# Reading a nanobody interface on SpoVG, one substitution at a time

The target is SpoVG, a bacterial protein named for its role in sporulation, here from *Sporolituus thermophilus*. The chain shown may be only one domain of it.

Target sequence: MMKITSVMFKKANRQQEKLPGVIAIANIEIENAIVIRDVLFGKYPDDSNKYFLRFPRRKSQIGFYLVAYCISKEIHEQVIAQVIEAWQRIDTNEFEQEGKTVVEIV

The binding site combines strand residues (Phe52, Leu53, Arg54, Arg57, Lys59, Phe64, Tyr65, Leu66) with loop residues (Tyr44, Lys50, Ile62, Gly63, Tyr69, Cys70, Ile71, Ser72) and two helix residues, Lys73 and His76. It is a mixed surface: greasy and aromatic patches lie beside a strongly basic strand.

The binder is a nanobody, a single antibody domain with three variable loops, CDR1 to CDR3. Residues are numbered sequentially along each chain, not by an antibody scheme.

Starting binder: QVQLVESGGGLVQPGRSLRLSCAASGYTLEDYITAWYRQAPGKQRELVASIDYSDYIEYADSVKGRFTISRDNGKNTVYLQMNSLKPEDTAVYYCNVPGTDYWGQGTQVTVSS

The two are predicted to dock like this:
Amino acid sequence: MMKITSVMFKKANRQQEKLPGVIAIANIEIENAIVIRDVLFGKYPDDSNKYFLRFPRRKSQIGFYLVAYCISKEIHEQVIAQVIEAWQRIDTNEFEQEGKTVVEIV
Amino acid sequence: QVQLVESGGGLVQPGRSLRLSCAASGYTLEDYITAWYRQAPGKQRELVASIDYSDYIEYADSVKGRFTISRDNGKNTVYLQMNSLKPEDTAVYYCNVPGTDYWGQGTQVTVSS
């Protein structure tokens, strides 16, 4: 099981909010070793109540490149479950006042 | 044995359409990201469309509005519908599972008068 060791949640900027359902930007720390920054975290606006992660990509003049991603659905489900758990444990006052908060996962 | 087989390429006039297929065997295609790449002679291979395991879709700006990626899980196949084809779309098209060595052999698309 891939272990997420911390998540920093930040408020989305204007451009990031144009995607329907985005509720925060997540910087995900993996295994105390790697941080993937600028992952979009949100909830689909329909009645499904499903959360989503959208990993960062880089545009080029002729295409785009996947910068980071989960290789499979199984791994994606492991990662998003840990991010959801972290989201449910945020310091809401800190998030609202500072625009960011960090959740450590033990 | 994992295999990806592209098909549906050909020679067409500008403004016409082609539909490419990427048939997968040896794994469940819907559990992975599938991406369409293209490579013209002398140029770098570029990612033009992708579909992930939650049906989230991305396109390169150069094909947005003209190309459509889709998946048929029952046939374990990903498609690329290419409309309003232009000469600059001429390339060998490959499907791939990003992060793996799983590539098809490619299918040639040529758009010429």

In the starting model, the binder's Tyr32 and Ile33 (CDR1) cover the target's Ile71, Ser72 and Tyr69. Tyr53 (CDR2) contacts Cys70, Ser72, Lys73 and His76, while Glu58 (CDR2) pairs with Arg57. Pro98 and Gly99 (CDR3) meet Leu66 and Tyr69.

Every structure and every binding outcome below is computed; none has been measured.

## Y32F + I33V

The first candidate changes two CDR1 neighbors, Y32F and I33V. Provided both are present, the binder's hold on the target is predicted to loosen, so the baseline stays as it was. Tyr32 had rested against the target's Ile71 and Ser72, and Ile33 against Tyr69. The model gives no dependable placement for the new side chains. Both substitutions remove a little bulk or polarity, which may matter here, but the pair cannot be separated.

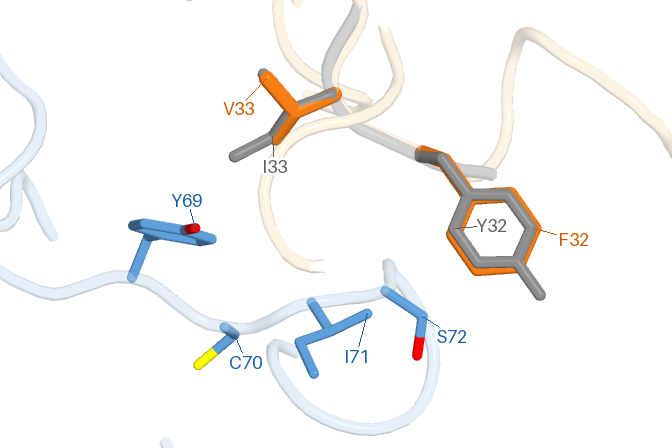
Close-up of Y32F and I33V laid onto the earlier pose, with old side chains gray, new ones orange, and the target's Tyr69, Cys70, Ile71 and Ser72 blue. Here and below, any dashes link polar atoms that lie close in one sampled model; a bond that most other predictions lack is treated as absent in the text.

## Y53N + E58Y

This candidate makes two CDR2 substitutions, Y53N and E58Y. With both in the binder, predicted binding goes down, and the baseline is unchanged. Tyr53 had hydrogen bonds to the backbone of the target's Cys70 and to His76, plus broad packing around them; Glu58 had a salt bridge with Arg57. Neither replacement is placed reliably. Plausibly, the small Asn cannot cover Tyr53's area and the uncharged Tyr cannot replace the acid's charge.

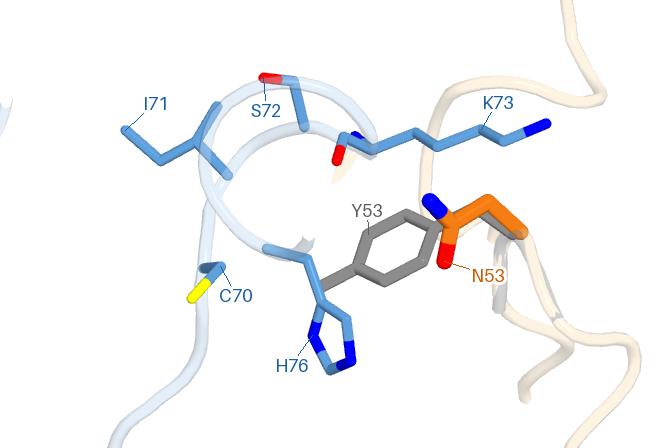
Close-up of Y53N laid onto the earlier pose, with the target's Cys70, Ile71, Ser72, Lys73 and His76.

## Y32N + D52E

Here Y32N in CDR1 joins D52E in CDR2. In silico, this variant's affinity declines relative to the baseline, which is kept. Tyr32 had packed on the target's Ile71 and Ser72, whereas Asp52 had no lasting target contact. The variant's pose is too uncertain to read new contacts from. A likely factor is the loss of an aromatic ring beside Ile71, though D52E is not excluded.

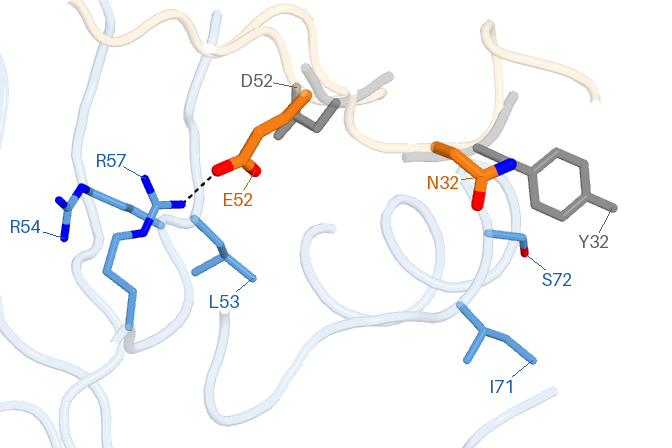
Close-up of Y32N and D52E, with the target's Leu53, Arg54, Arg57, Ile71 and Ser72.

## E58D + D101K

This candidate shortens an acid in CDR2, E58D, and reverses a charge in CDR3, D101K. The pair is predicted to enhance affinity for the target, and both substitutions enter the baseline. Asp58 keeps the salt bridge with the target's Arg57 and still packs on Phe64. Position 101 makes no steady contact before or after. The shorter acid evidently suits the site, but the contacts do not explain the gain or divide it between the two changes.

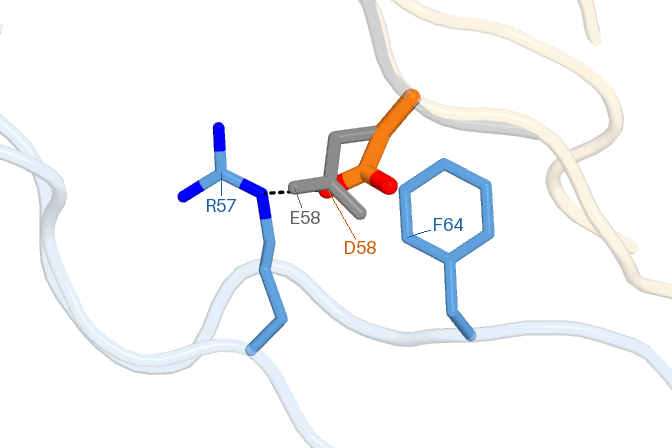
Close-up of E58D, with the target's Arg57 and Phe64.

## I33W + Y53S

The next candidate enlarges a CDR1 side chain, I33W, and shrinks one in CDR2, Y53S. According to the prediction, it binds the target far worse than the baseline, which stands. Ile33 had packed on the target's Tyr69, and Tyr53 had bridged Cys70, Ser72, Lys73 and His76. No trustworthy arrangement emerges for either replacement. Serine is probably too small to fill Tyr53's role, while Trp33 may be too bulky for its spot; the two effects remain entangled.

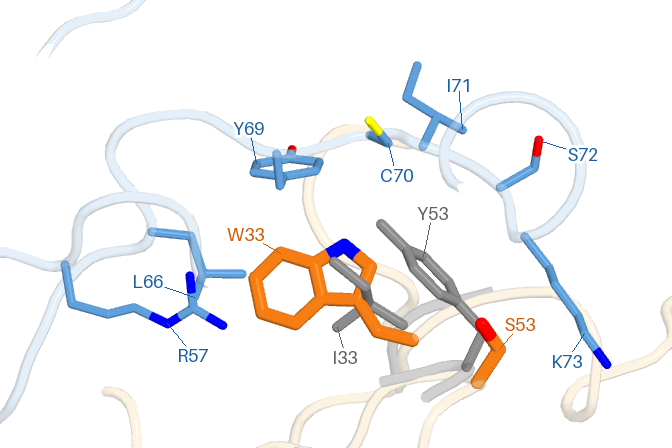
Close-up of I33W and Y53S laid onto the earlier pose, with the target's Arg57, Leu66, Tyr69, Cys70, Ile71, Ser72 and Lys73.

## Y32R + Y59Q

This candidate combines Y32R in CDR1 with Y59Q in CDR2. Its complex with the target is predicted to be looser than the baseline's, so neither substitution is kept. Arg32 only grazes the target's Ile71 and Ser72, where Tyr32 had packed firmly. Gln59, like Tyr59 before it, has only light contact, now with Arg57 as well as Phe64. Asp58 gains packing on Arg57, but Leu47 loses Leu66. A charged, flexible chain is probably a poorer partner for Ile71 than an aromatic ring.

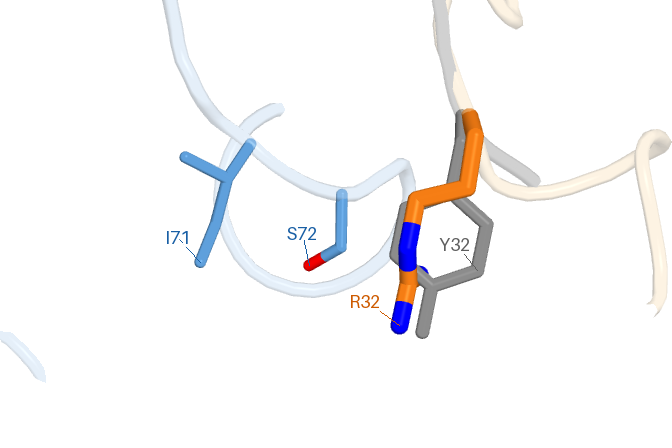
Close-up of Y32R, with the target's Ile71 and Ser72.

## Y32S + Y56L

Two tyrosines are replaced here: Y32S in CDR1 and Y56L in CDR2. Provided both are present, the binder's grip is predicted to loosen, and the baseline holds its place. Ser32 makes only slight contact with the target's Ile71. Leu56 actually spreads wider than Tyr56 did, packing on Tyr44 and Phe52 as well as Arg54, and Asp58 gains a salt bridge with Arg54. Those additions do not rescue the candidate; the reduced cover at position 32 is a reasonable suspect.

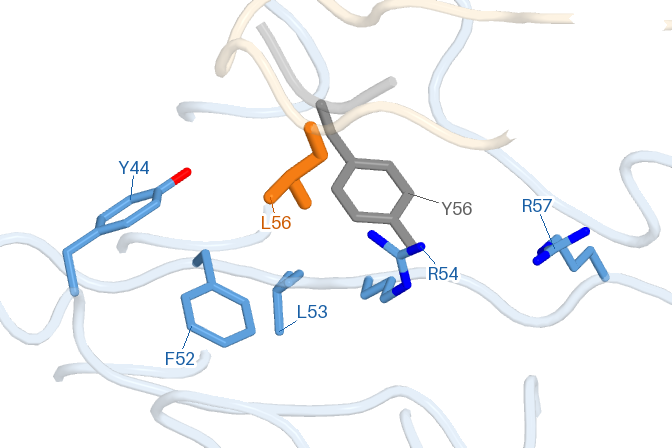
Close-up of Y56L, with the target's Tyr44, Phe52, Leu53, Arg54 and Arg57.

## Y53E + P98M

This candidate puts an acid in CDR2, Y53E, and a longer hydrophobic chain in CDR3, P98M. With both made, predicted binding goes down sharply, and the baseline is retained. Tyr53's packing and hydrogen bonds had anchored it at the target's Cys70 and His76, while Pro98 had packed on Leu66 and Tyr69. The new contacts cannot be modelled with confidence. Glutamate lacks the aromatic surface of Tyr53, a probable handicap, but P98M may contribute too.

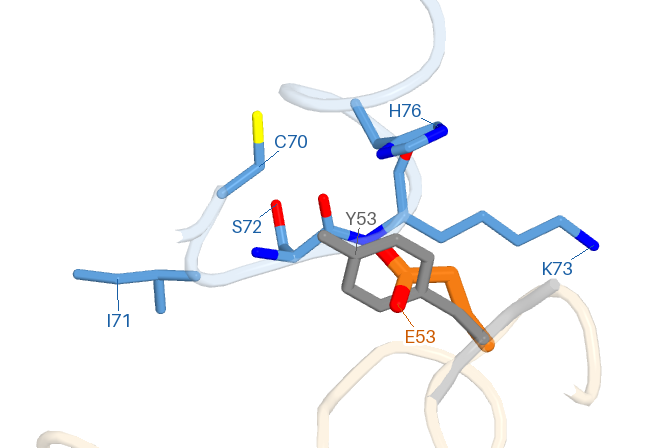
Close-up of Y53E laid onto the earlier pose, with the target's Cys70, Ile71, Ser72, Lys73 and His76.

## P98G + G99D

Both substitutions fall at the tip of CDR3: P98G and G99D. In silico, affinity declines steeply relative to the baseline, which remains in place. Pro98 had packed on the target's Leu66 and Tyr69, and Gly99 had offered a backbone hydrogen bond to Tyr69. The variant has no well-defined pose. Glycine has no side chain with which to cover Leu66 and Tyr69, which may account for part of the loss.

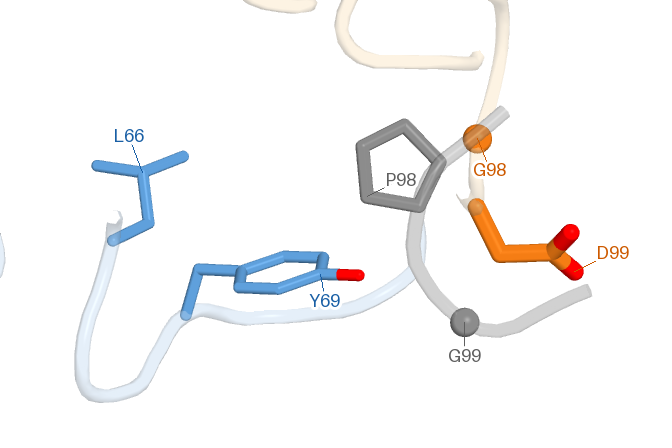
Close-up of P98G and G99D, with the target's Leu66 and Tyr69.

## E30Y + D58W

This candidate introduces two aromatics, E30Y in CDR1 and D58W in CDR2. Together they are predicted to reduce affinity for the target severely, so the baseline is untouched. Glu30 had no steady contact, but Asp58 had a salt bridge with the target's Arg57 and packed on Phe64. The model does not place either new ring convincingly. Trp58 brings bulk without negative charge, a likely mismatch beside an arginine.

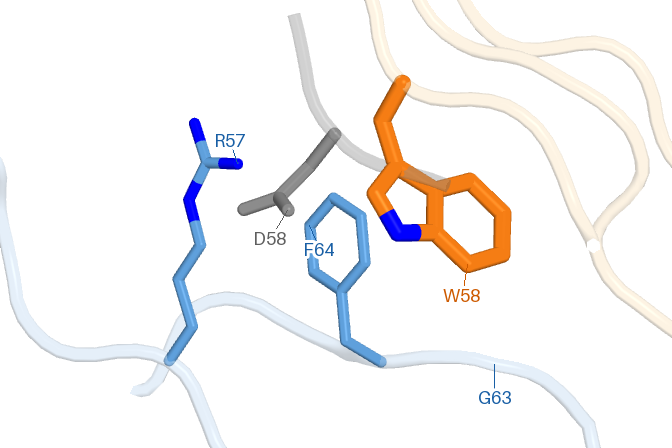
Close-up of D58W, with the target's Arg57, Gly63 and Phe64.

## Y53W + P98E

Here one aromatic replaces another in CDR2, Y53W, and an acid enters CDR3, P98E. According to the prediction, this candidate binds about as well as the baseline, which is therefore kept. Trp53 still packs on the target's Cys70, Ser72, Lys73 and His76 but loses both hydrogen bonds. Glu98 still packs on Leu66 and Tyr69. Tyr32 gives up Ile71, and Leu47 gives up Leu66. Retained aromatic cover at position 53 probably helps offset these losses.

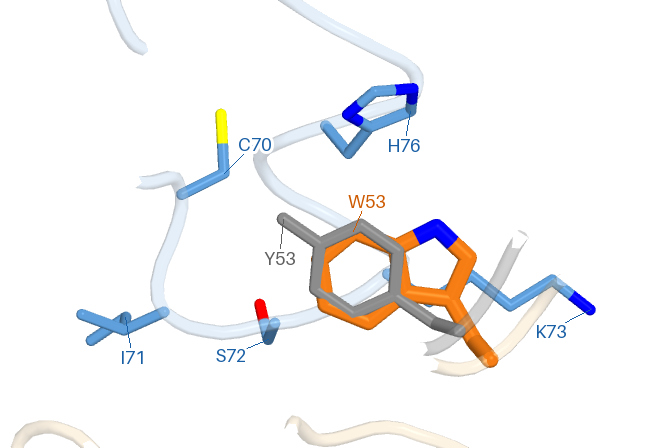
Close-up of Y53W, with the target's Cys70, Ile71, Ser72, Lys73 and His76.

## D31T + G99S

This candidate pairs D31T in CDR1 with G99S in CDR3. The resulting complex is predicted to be looser than the baseline's, and neither substitution is adopted. Thr31 preserves the backbone-to-backbone hydrogen bond with the target's Lys73. Ser99 loses the backbone hydrogen bond to Tyr69 and packs on Ile71 instead. The contacts do not settle which change is responsible.

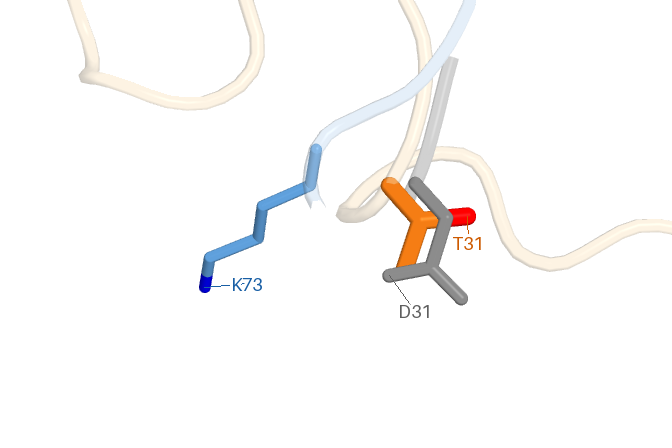
Close-up of D31T, with the target's Lys73.

## D31N + S54D

The next candidate removes one acid in CDR1, D31N, and adds one in CDR2, S54D. Provided both are present, the binder's hold is predicted to tighten, and this candidate becomes the baseline. Asn31 keeps the backbone pairing with the target's Lys73. Asp54 lies lightly against Tyr44, Lys73 and His76, and Ala60 gains packing on Phe64. Negative charge near Lys73 may be favorable, though D31N could share the credit.

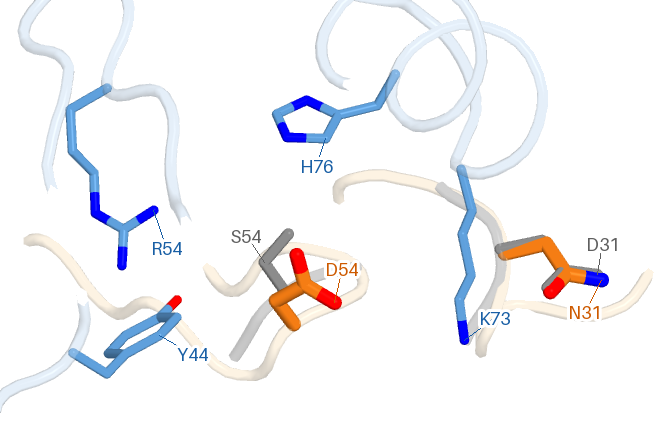
Close-up of D31N and S54D, with the target's Tyr44, Arg54, Lys73 and His76.

## Y56Q + P98V

This candidate carries Y56Q in CDR2 and P98V in CDR3. With both made, predicted binding goes up, and they join the baseline. Gln56 still packs on the target's Arg54 and adds a hydrogen bond to the backbone of Leu53. Val98 keeps Leu66 and Tyr69 covered. Asp54 gains a hydrogen bond to Tyr44, and Asp58 packs on Arg57. Against that, Leu47 loses Leu66, Ala60 loses Phe64, and Gly99 loses its hydrogen bond to Tyr69. Gln56's new polar contact may contribute to the gain.

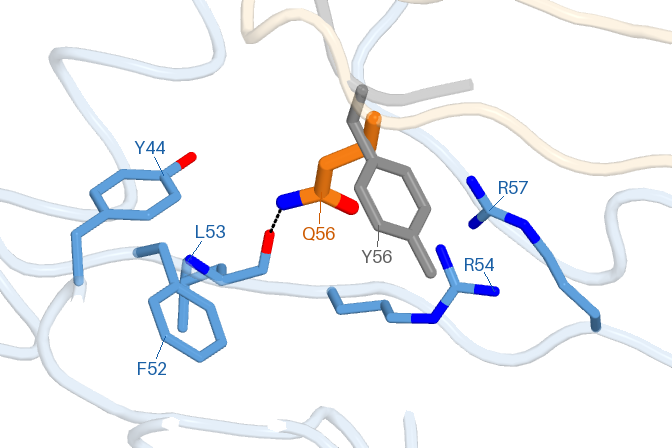
Close-up of Y56Q, with the target's Tyr44, Phe52, Leu53, Arg54 and Arg57.

## N31S + D58N

Here N31S in CDR1 accompanies D58N in CDR2. In silico, affinity falls far below the baseline's, so both are dropped. Ser31 retains the backbone hydrogen bond with the target's Lys73. Asn58 still packs on Arg57 and Phe64, but hydrogen bonds replace Asp58's salt bridges with Arg54 and Arg57. Tyr32 also loses Ile71. Losing negative charge between two arginines is a likely cost, although N31S came along with it.

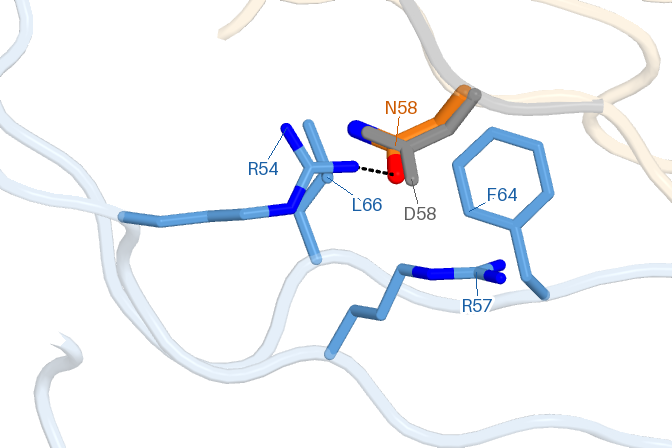
Close-up of D58N, with the target's Arg54, Arg57, Phe64 and Leu66.

## Y32Q + Y53E

This candidate replaces two tyrosines, Y32Q in CDR1 and Y53E in CDR2. The pair is predicted to reduce affinity for the target drastically, and the baseline stands. Tyr32 had covered the target's Ile71 and Ser72; Tyr53 had packed around Cys70 and bonded to its backbone and to His76. The replacements have no settled positions in the model. Removing two neighboring aromatic contacts at once probably leaves this patch poorly covered.

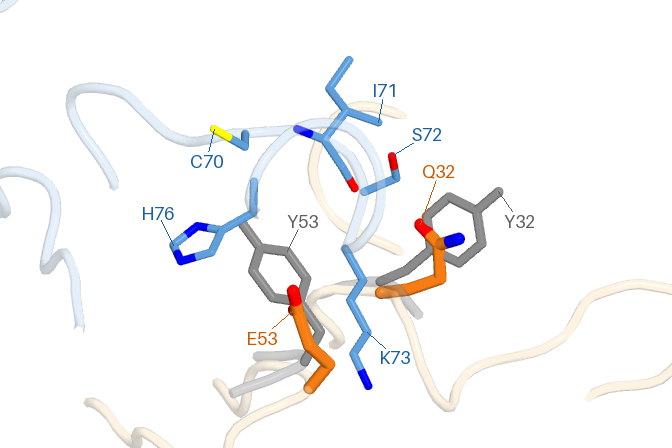
Close-up of Y32Q and Y53E laid onto the earlier pose, with the target's Cys70, Ile71, Ser72, Lys73 and His76.

## The best design

The overall best is the baseline carrying E58D + D101K + D31N + S54D + Y56Q + P98V. It is predicted to bind far better than the starting binder, with moderate confidence in its modelled interface. There, Asp54 also forms a salt bridge with the target's Lys50.

Final binder: QVQLVESGGGLVQPGRSLRLSCAASGYTLENYITAWYRQAPGKQRELVASIDYDDQIDYADSVKGRFTISRDNGKNTVYLQMNSLKPEDTAVYYCNVVGTKYWGQGTQVTVSS

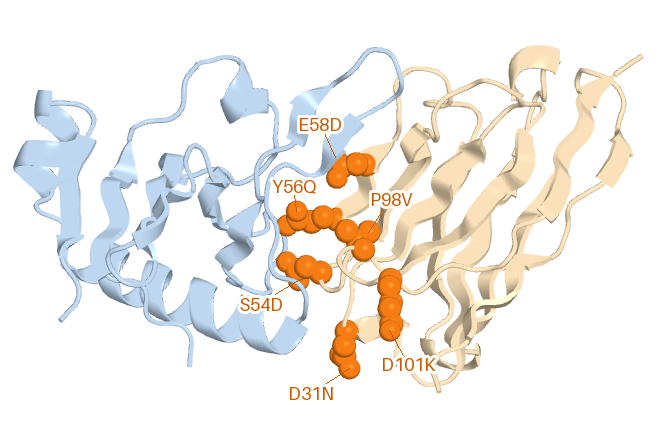
The whole final complex, with the target pale blue, the binder pale orange, and side chains that differ from the start shown as orange spheres.

## What this target wants from a binder

The predictions favor aromatic cover over the loop and helix patch. Tyrosine at 53 serves Cys70, Ser72, Lys73 and His76; tryptophan appears tolerable, while small or acidic replacements coincide with losses. Tyrosine at 32 suits Ile71 and Ser72, and every replacement tried there accompanies weaker predicted binding, always with a second change.

Across the basic strand, they favor a short acid at 58, facing Arg54 and Arg57. Neutral or bulky aromatic side chains are best avoided there. An acid at 54, near Lys50 and Tyr44, and a polar glutamine at 56, reaching Leu53 and Arg54, both belong to improved pairs.

Position 33 favors isoleucine against Tyr69 over the smaller valine or larger tryptophan, with the same caution about paired changes. At 98, compact valine keeps Leu66 and Tyr69 covered; glycine is a poor prospect. Gly99 looks safer left alone, although its hydrogen bond to Tyr69 is not essential in the model. At 31, the backbone bond to Lys73 survives every substitution tried, so that contact alone cannot explain why asparagine appears in the best design.